Target: ribosomal protein eL8/eL30/eS12/Gadd45 domain-containing protein, from Gemmatimonadota: MIGMDAAQQRKLVGLIGLGVRGRGAIIGVQQVREAARRGKLHLAIAAPDASSNSLEKVLPLLHARGITVVAGPSAVELGSAAGREATAVIGIVDKGLAKGIRALSLGPMPDTRRDGEELG

Starting binder, a nanobody numbered sequentially along the chain shown: EVQLVESGGGLVQPGGSLRLSCAASGYNVRLATSGWYRQAPGKGREFVAAIDTRGKINYADSVKGRFTISRDNSKNTVYLQMNSLRAEDTAVYYCAARLSSFGSGAYWGQGTQVTVSS

Modelled complex:
Amino acid sequence: MIGMDAAQQRKLVGLIGLGVRGRGAIIGVQQVREAARRGKLHLAIAAPDASSNSLEKVLPLLHARGITVVAGPSAVELGSAAGREATAVIGIVDKGLAKGIRALSLGPMPDTRRDGEELG
Amino acid sequence: EVQLVESGGGLVQPGGSLRLSCAASGYNVRLATSGWYRQAPGKGREFVAAIDTRGKINYADSVKGRFTISRDNSKNTVYLQMNSLRAEDTAVYYCAARLSSFGSGAYWGQGTQVTVSS
Repeated sequence: MIGMDAAQQRKLVGLIGLGVRGRGAIIGVQQVREAARRGKLHLAIAAPDASSNSLEKVLPLLHARGITVVAGPSAVELGSAAGREATAVIGIVDKGLAKGIRALSLGPMPDTRRDGEELG
Repeated sequence: EVQLVESGGGLVQPGGSLRLSCAASGYNVRLATSGWYRQAPGKGREFVAAIDTRGKINYADSVKGRFTISRDNSKNTVYLQMNSLRAEDTAVYYCAARLSSFGSGAYWGQGTQVTVSS
């Protein structure tokens, strides 16, 4: 698990699974690019450990279209949440689901001025 | 495995400039909020600058106008350009990143020393 606490990961995985079963989520770089071009995406979830080549194919388009991109779990975990192999990106086409997932997102980097407590 | 490696520190005269680099591996910097923090001897670590995933930048008041944070996605690297350096900027500078929009943890580098002295 990359950078996500277990409770938040369980919530995100659950919402992605719901989206896949209800056809509110689409899977993979190609499908996400097509949905973005058609104006169908409300949110994208990208694996931070996905290859630079995969992310380069999708992120510039999403940013240019004003589509919010949130960092998800690893590519393996993201794929598993969707019932698939390792996956670089999942797109959310259902408005309500996108709102639910966005409610999990973090704010700005925390102030870590106290010595030693935040060093990894 | 996530790693952050700072470089570019050193000894510089007041009024001088340095550029710090933070090379990231194990994740893509496009998907992280990245920041610089510093710690002078006997003091707590203080915030210097941050850049979020969409490019929004924040600075501590003490460095505004003198320091510039930037990100080079093709090199997976975050920079801190430090101009008009003063003695009070002397510190160990740390790169930090928050990888998950949903998590609370941060990753830290080992730090690079910046010393501003005649």

Every structure and every outcome described here is computed by a model; none has been measured in an experiment.

### Trial 1: S101P + S104L

Q: In the CDR3 loop, binder Ser101 lies against the target's Val70, its side chain hydrogen-bonds to the backbone of Ala71, and its backbone pairs with that of Leu106. Nearby, Ser104 only grazes Gly3 and Leu106. What happens when they become proline and leucine?

A: This mutant is expected to hurt, so the starting design remains the working design. The model finds no reliable placement for either new side chain, so new contacts cannot be read. A likely factor is that proline lacks serine's hydroxyl and cannot keep the side-chain bond to Ala71. The swaps come together, so the blame cannot be divided.

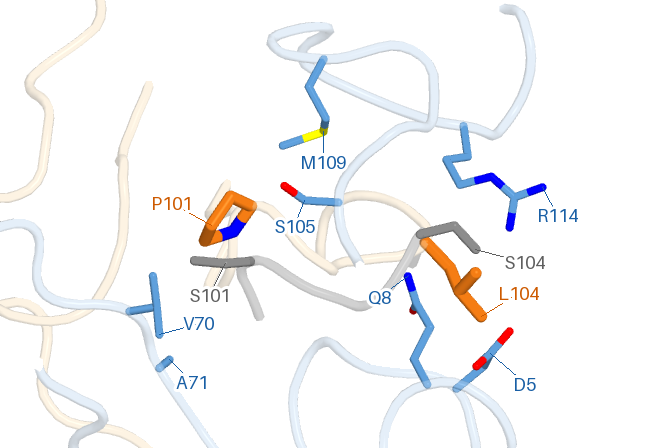
Close-up of S101P + S104L, with the old side chains gray, the new ones orange and target residues including Val70, Ala71 and Met109 blue. In every panel, a dashed line is a polar contact in that particular model; the description keeps to bonds found in a majority of the models.

### Trial 2: G103Q

Q: Binder Gly103, also in CDR3, has no side chain and only skims the target's Gly3, Met4, Asp5, Gln8 and Leu106. Does a long, polar glutamine do better here?

A: The swap is expected to help, and the mutant becomes the new working design. Gln103 now rests against the target's Gly3. There are costs: Ser101 loses its contact with Val70, and the backbone of Phe102 loses its hydrogen bond to Gln8. The probable gain is simply size, since glutamine offers a surface that glycine lacks.

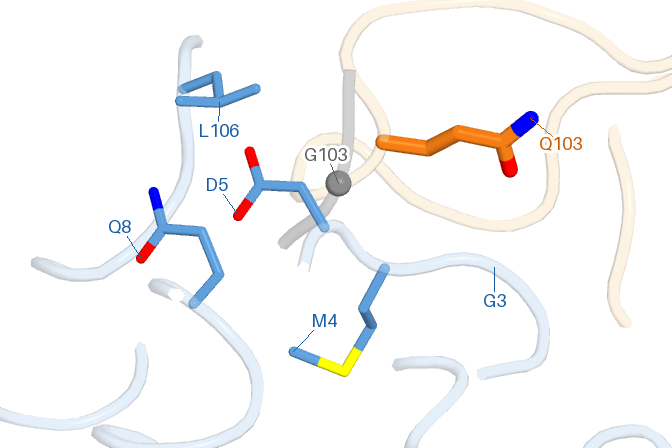
Close-up of G103Q beside the target's Gly3, Met4, Asp5, Gln8 and Leu106.

### Trial 3: L31Y + Y107V

Q: Leu31 in CDR1 nestles among the target's Ala46, Pro48, Leu55 and Leu59. Tyr107 in CDR3 uses its side chain to hydrogen-bond to the backbone of Gly3. What if the leucine becomes tyrosine and the tyrosine becomes valine?

A: A large loss is predicted: the pair is expected to hurt badly, and the working design stays as it is. Neither new residue can be placed with confidence. One plausible reason is that valine's side chain cannot form a hydrogen bond, so the link from position 107 to Gly3 cannot survive. How much L31Y adds to the damage is unknown.

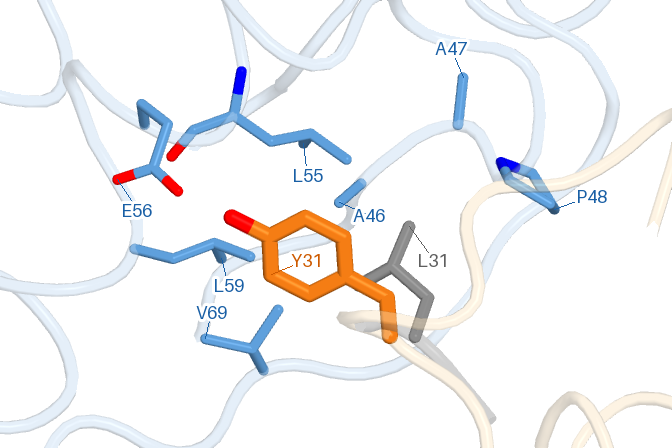
Close-up of L31Y, laid onto the earlier design's pose, near the target's Ala46, Pro48, Leu55 and Leu59.

### Trial 4: A96I + S100V

Q: Ala96 touches the target's Leu119, and Ser100 sits against Ala71. Both are in CDR3. Does adding greasy bulk at both places pay?

A: No, the mutant is expected to hurt, and the working design is kept. Ile96 still meets Leu119, while Val100 reaches Val70 and Pro110 and gains a backbone-to-backbone hydrogen bond with Ala71. Elsewhere, Arg30 meets Pro60, Leu99 meets Ala71 and Phe102 meets Ile101, but Ser101 loses its backbone bond with Leu106. With more contacts gained than lost, the contacts do not explain this result.

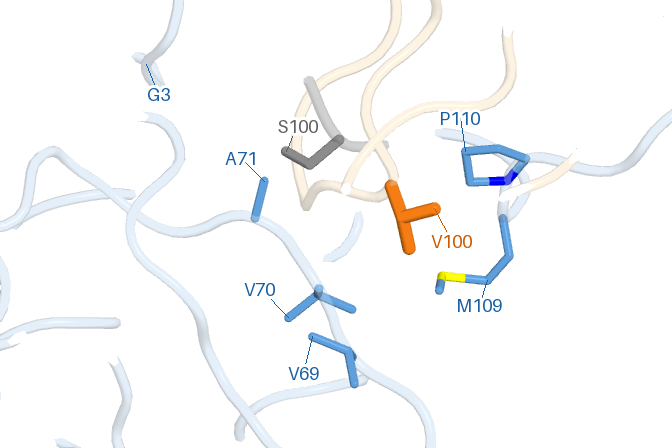
Close-up of S100V near the target's Val70, Ala71, Met109 and Pro110.

### Trial 5: S34R + R54S

Q: Ser34 in CDR1 just grazes the target's Leu119, while Arg54 in CDR2 lies along His63. What follows from putting the arginine at 34 and a serine at 54?

A: Much is lost: the exchange is expected to hurt badly, and the working design does not change. The model cannot settle where either new side chain goes. Serine is much shorter than arginine, so it probably covers less of His63. Arg34 may do harm too, and this paired mutant cannot separate them.

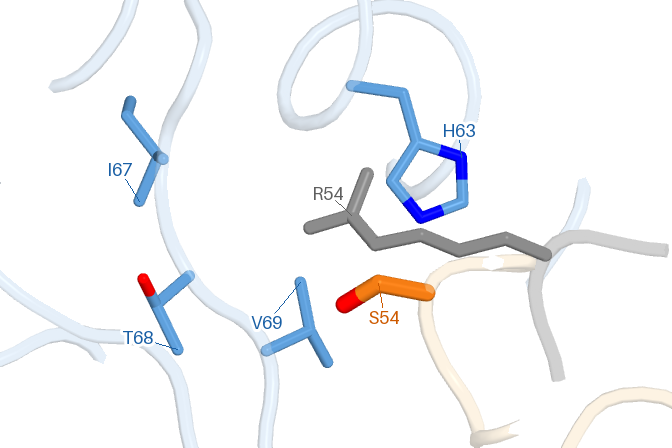
Close-up of R54S near the target's His63, Ile67, Thr68 and Val69.

### Trial 6: S100V

Q: Now S100V is tried alone on the same working design. Ser100 is small and polar and sits against the target's Ala71. Is valine, of similar size but nonpolar, a better neighbor?

A: By itself, the swap is expected to hurt, and the working design stands. The new valine has no dependable placement, so the contacts offer no explanation. The trial does show that S100V is unfavorable in this setting without A96I beside it.

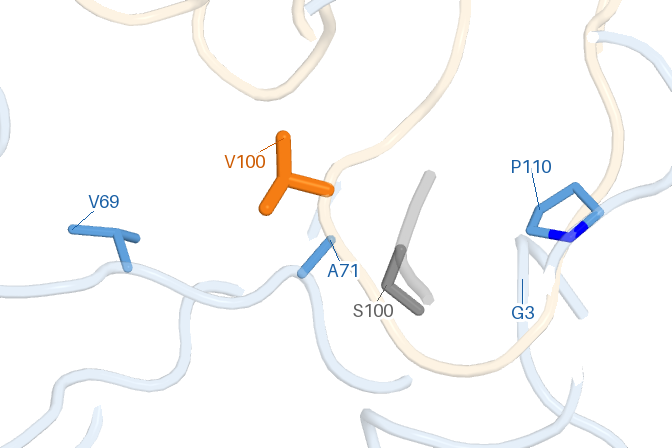
Close-up of S100V near the target's Gly3, Val69, Ala71 and Pro110.

### Trial 7: A106D

Q: Ala106, late in CDR3, lightly brushes the target's Leu119. Can a negatively charged aspartate find something better to do?

A: Not here; the swap is expected to hurt, and the working design is retained. The whole pose shifts, and Asp106 ends up with only a glancing contact to Met109. Ser101 does gain a contact with Ser105. The likely problem is that aspartate's charge has found no polar partner in this pose.

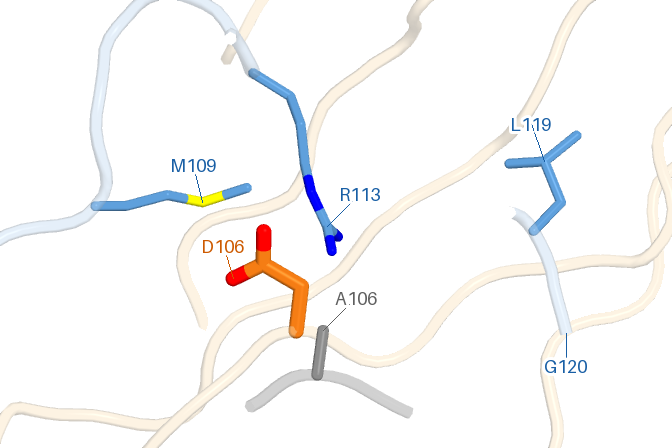
Close-up of A106D near the target's Met109, Arg113, Leu119 and Gly120.

### Trial 8: S104F

Q: Ser104 makes only slight contact with the target's Leu106. Would a large aromatic ring turn that into a real contact?

A: The prediction says otherwise: phenylalanine is expected to hurt, and the working design carries on. No trustworthy position emerges for the ring. It may be too bulky for a spot where a small serine sits, though without a clear pose that remains a guess.

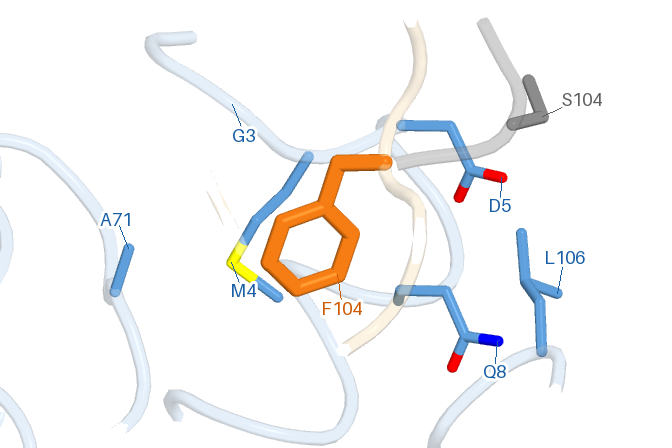
Close-up of S104F, laid onto the earlier design's pose, near the target's Gly3, Gln8, Ala71 and Leu106.

### Trial 9: G26N + S101W

Q: Gly26 in CDR1 lightly touches the target's Ile2 and Asp49. Ser101 contacts Met109 and Pro110 and shares a backbone hydrogen bond with Leu106. What do asparagine at 26 and tryptophan at 101 bring?

A: Together they are expected to hurt, so the working design is unchanged. The pose shifts. Asn26 keeps no lasting contact, while Trp101 holds the backbone bond and moves onto Val70, Arg102 and Ser105. Binder Phe47 gains Glu118, but Phe102 loses Val70. Perhaps the bulky tryptophan takes space that Phe102 was using.

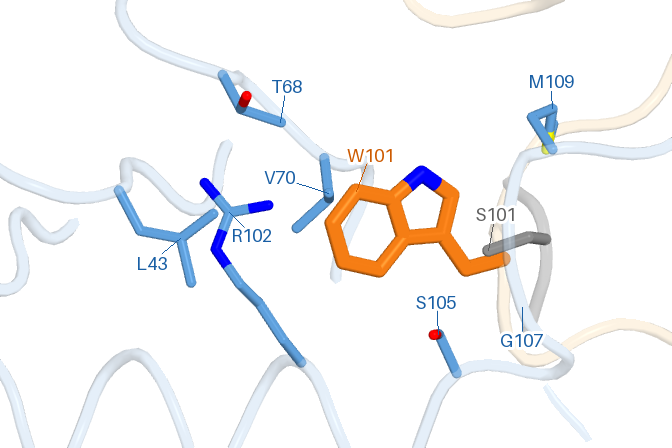
Close-up of S101W near the target's Val70, Arg102, Ser105 and Met109.

### Trial 10: R98W + S104D

Q: Arg98 in CDR3 touches the target's Leu119 but sits close to Arg114, a residue of the same charge. Ser104 still only grazes Leu106. Does replacing them with tryptophan and aspartate relieve the strain?

A: Far from it: the mutant is expected to hurt badly, and the working design holds. Neither new residue has a reliable placement. Removing the positive charge at 98 should ease the repulsion from Arg114, so the known contacts do not account for such a large loss.

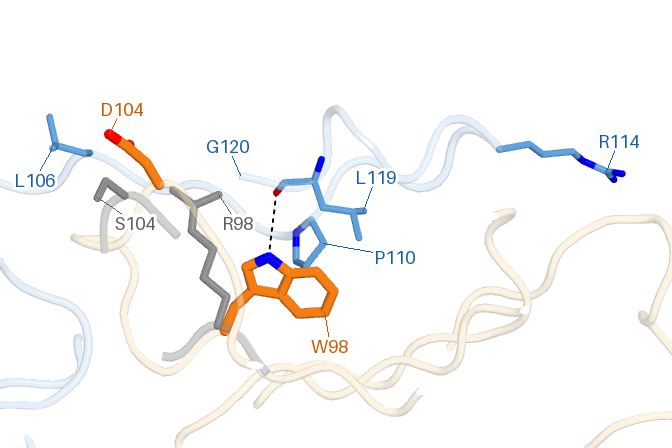
Close-up of R98W + S104D near the target's Leu106, Arg114, Leu119 and Gly120.

### Trial 11: F102I + A106M

Q: Phe102, in CDR3, contacts the target's Met4, Val70, Leu104 and Ser105. Ala106 brushes Leu119. Can isoleucine replace the ring while methionine extends the alanine?

A: The pair is expected to hurt badly, leaving the working design in place. The model offers no firm position for either residue. Isoleucine is smaller than phenylalanine and has no ring, so it probably fills the greasy site less well. The part played by A106M is unknown.

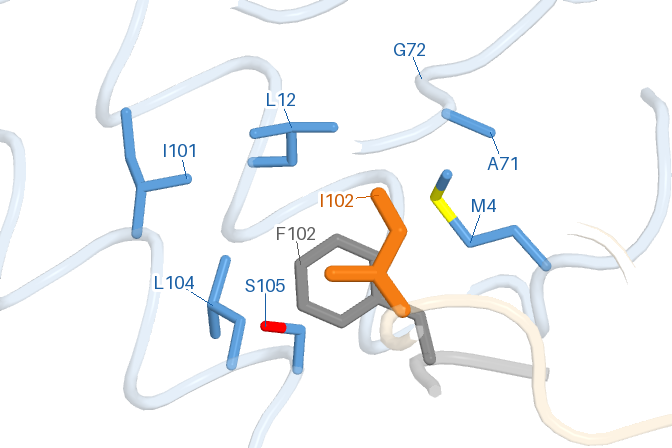
Close-up of F102I near the target's Met4, Leu12, Ile101, Leu104 and Ser105.

### Trial 12: R30L + S100V

Q: Arg30 in CDR1 forms a salt bridge with the target's Glu56 and lies against Leu59. This mutant gives up that bridge for leucine and brings S100V along. Is the trade worthwhile?

A: It is expected to help a great deal, and the mutant becomes the new working design. The pose shifts, and Leu30 settles against Ser52, Leu55 and Glu56. Val100 gains a backbone-to-backbone hydrogen bond with Ala71. Binder Asn73 now hydrogen-bonds to Glu56, and its backbone bonds to Ser52.

There are losses: Tyr27 leaves Pro48, Ser101 drops its backbone bond with Leu106, and Arg98 comes near the like-charged Arg113. Leucine plausibly suits the nonpolar Leu55 better than arginine does. Since S100V alone is unfavorable in the previous working design, the gain needs R30L, either by itself or in combination.

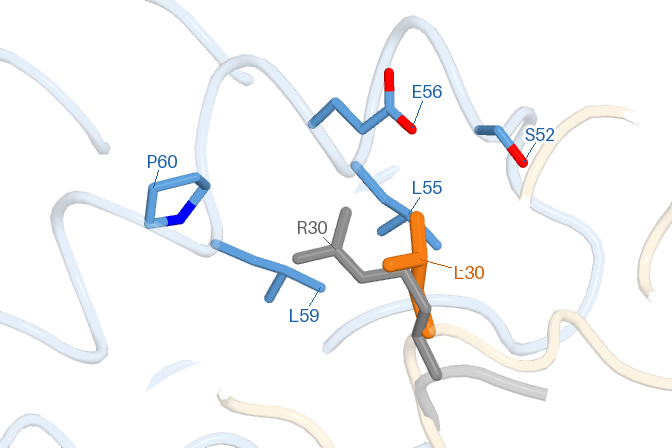
Close-up of R30L near the target's Ser52, Leu55, Glu56 and Leu59.

### Trial 13: L31S + A50P

Q: Leu31 remains among the target's Ala46, Pro48, Leu55 and Leu59, while Ala50 in CDR2 has no steady contact with the target. What do serine at 31 and proline at 50 do?

A: They are expected to hurt badly, and the working design stays. Neither can be placed with confidence. Serine is small and polar, so it probably fills the nonpolar site at 31 poorly. A50P could also contribute, despite its distance from any steady contact.

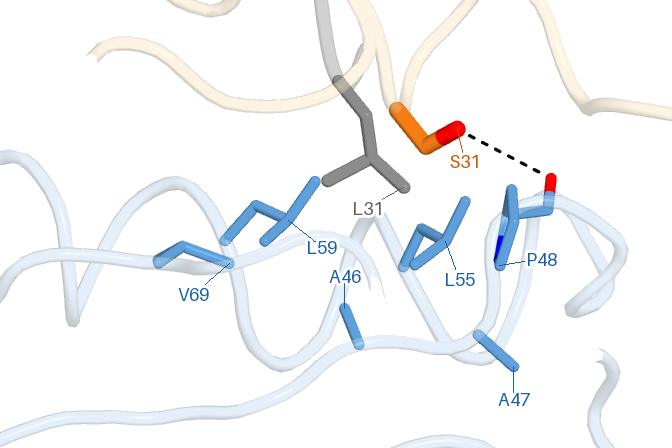
Close-up of L31S near the target's Ala46, Pro48, Leu55 and Leu59.

### Trial 14: R54A + S101R

Q: Arg54 covers the target's His63, and Ser101 sits against Gly3. What if 54 is cut back to alanine and 101 grows into a long, charged arginine?

A: Another large loss is predicted: the mutant is expected to hurt badly, and the working design remains. Ala54 still meets His63, but Arg101 leaves Gly3 and merely grazes Ala71. Tyr37's side chain gains a hydrogen bond to the backbone of Leu119, and Arg98 is no longer close to Arg113. Arginine may be too large for the tight spot that serine occupies.

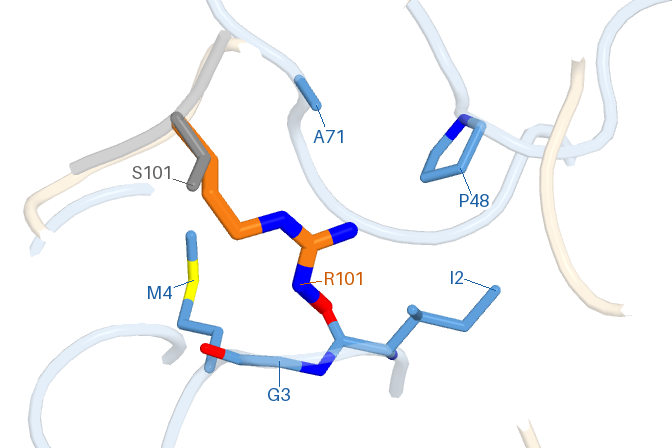
Close-up of S101R near the target's Ile2, Gly3, Met4 and Ala71.

### Trial 15: Y27H + R54V

Q: Tyr27 in CDR1 skims the target's Pro48, and Arg54 lies on His63. Do histidine and valine serve as well?

A: The answer is no, by a wide margin: these swaps are expected to hurt badly, and the working design is kept. Yet His27 still skims Pro48 and Val54 still meets His63. Binder Arg45 even gains a salt bridge with Asp115, and Arg98 moves away from Arg113. The contacts do not explain the loss.

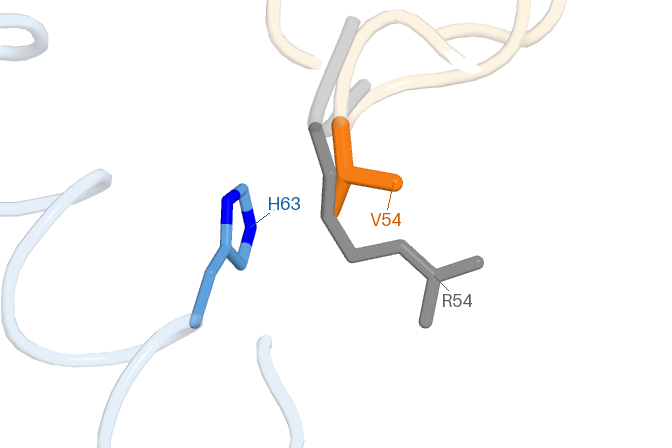
Close-up of R54V beside the target's His63.

### Trial 16: L31I + R98K

Q: This mutant makes two conservative changes. Leu31 becomes its isomer isoleucine, and Arg98, which lies against the like-charged Arg113 of the target, becomes lysine. Are such close relatives interchangeable?

A: Apparently not; the pair is expected to hurt, and the working design survives. The pose shifts. Ile31 keeps Pro48 and Leu55 but loses Ala46 and Leu59, Lys98 only grazes Leu119, and Phe102 loses Ile101. Isoleucine's different shape may fill the site at 31 less completely.

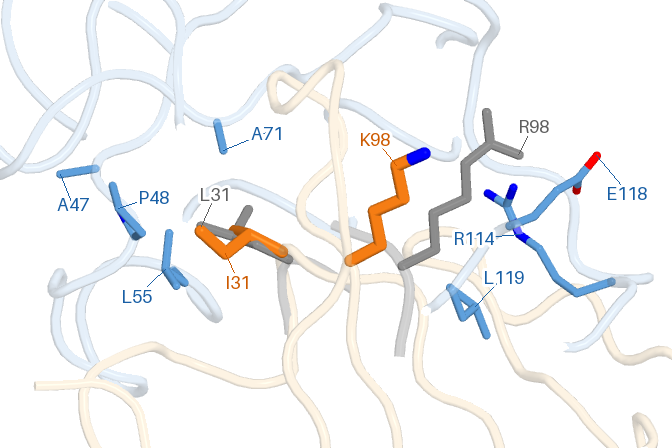
Close-up of L31I + R98K near the target's Pro48, Leu55, Arg114 and Leu119.

### Trial 17: Q103N + A106D

Q: Gln103 contacts the target's Gly3 and shares a backbone hydrogen bond with it, while Ala106 touches Arg113. Can a shorter amide at 103 and a negative charge at 106 improve on this?

A: The combination is expected to help, and it becomes the new working design. Asn103 keeps both links to Gly3, adds contact with Leu106 and hydrogen-bonds to Gln8. Asp106's side chain hydrogen-bonds to the backbone of Gly120.

Phe102's backbone gains bonds to Gly3 and Ser105, Tyr37's side chain bonds to the backbone of Leu119, and Arg98 is no longer close to Arg113. A fair inference is that both new polar side chains now have polar partners. Neither swap is isolated here, so the credit is shared.

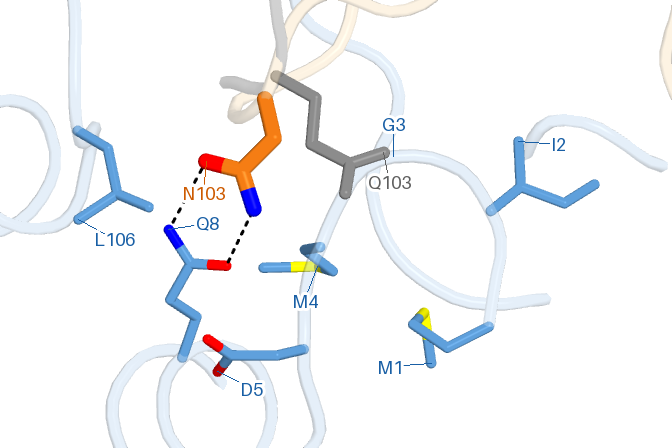
Close-up of Q103N near the target's Gly3, Met4, Gln8 and Leu106.

### Trial 18: L31I + S101T

Q: Leu31 rests against the target's Ala46, Pro48 and Leu55, and Ser101 against Gly3. How do isoleucine and threonine, both branched, fare in their places?

A: They are expected to hurt badly, and the working design stands. The pose shifts. Ile31 loses Ala46, while Thr101 keeps Gly3 and its side chain gains a hydrogen bond to the backbone of Ile2. Phe47 gains Arg113 and Arg98 gains Met109, but Tyr37 loses both its contact and its hydrogen bond with Leu119, and Val100 loses Pro110. These scattered losses may outweigh the new bond.

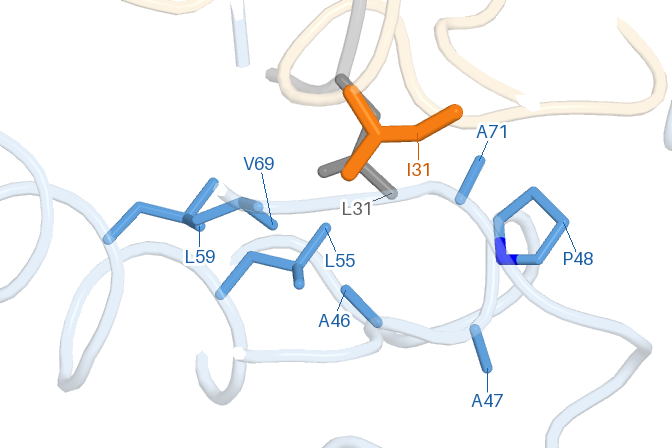
Close-up of L31I near the target's Ala46, Pro48, Leu55 and Leu59.

### The best design

The best design overall is the mutant from trial 17. It differs from the start by R30L, S100V, G103N and A106D, and is expected to be far better than the start: EVQLVESGGGLVQPGGSLRLSCAASGYNVLLATSGWYRQAPGKGREFVAAIDTRGKINYADSVKGRFTISRDNSKNTVYLQMNSLRAEDTAVYYCAARLVSFNSGDYWGQGTQVTVSS

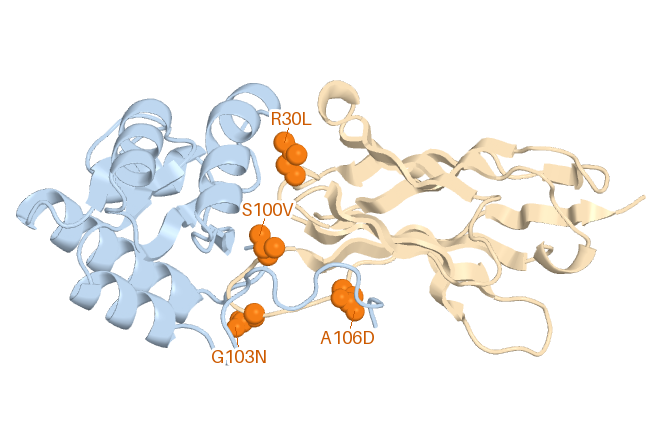
The whole final complex, with the target pale blue, the binder pale orange and the side chains that differ from the start shown as orange spheres.

### What this target wants from a binder

The predictions favor a nonpolar CDR1 anchor. Leucine at 31 suits the target's Ala46, Pro48 and Leu55; tyrosine, serine and isoleucine all appear in losing mutants, though always with a second swap. Leucine at 30 sits well beside Leu55, and its gain comes together with Val100. Valine at 100 looks unfavorable alone beside Arg30, so the two positions are best considered together.

In CDR3, a large aromatic at 102 fills the greasy site around Met4, Leu12, Val70 and Ile101. Position 101 favors a small serine: proline, tryptophan, arginine and threonine all sit in losing pairs. Position 103 favors a polar side chain over bare glycine. Asparagine there looks better still, but arrives with Asp106. Aspartate at 106 seems to depend on its setting, losing alone beside Gln103 and succeeding in the pair that lets it reach Gly120.

The predictions also advise keeping Arg54 over His63, since serine, alanine and valine all accompany large losses. They advise leaving Ser104 small, as phenylalanine loses even alone. Arg98 deserves caution: it sits near like charge, yet both mutants that replace it are expected to be worse. Above all, a new contact or a relieved repulsion does not guarantee a better design.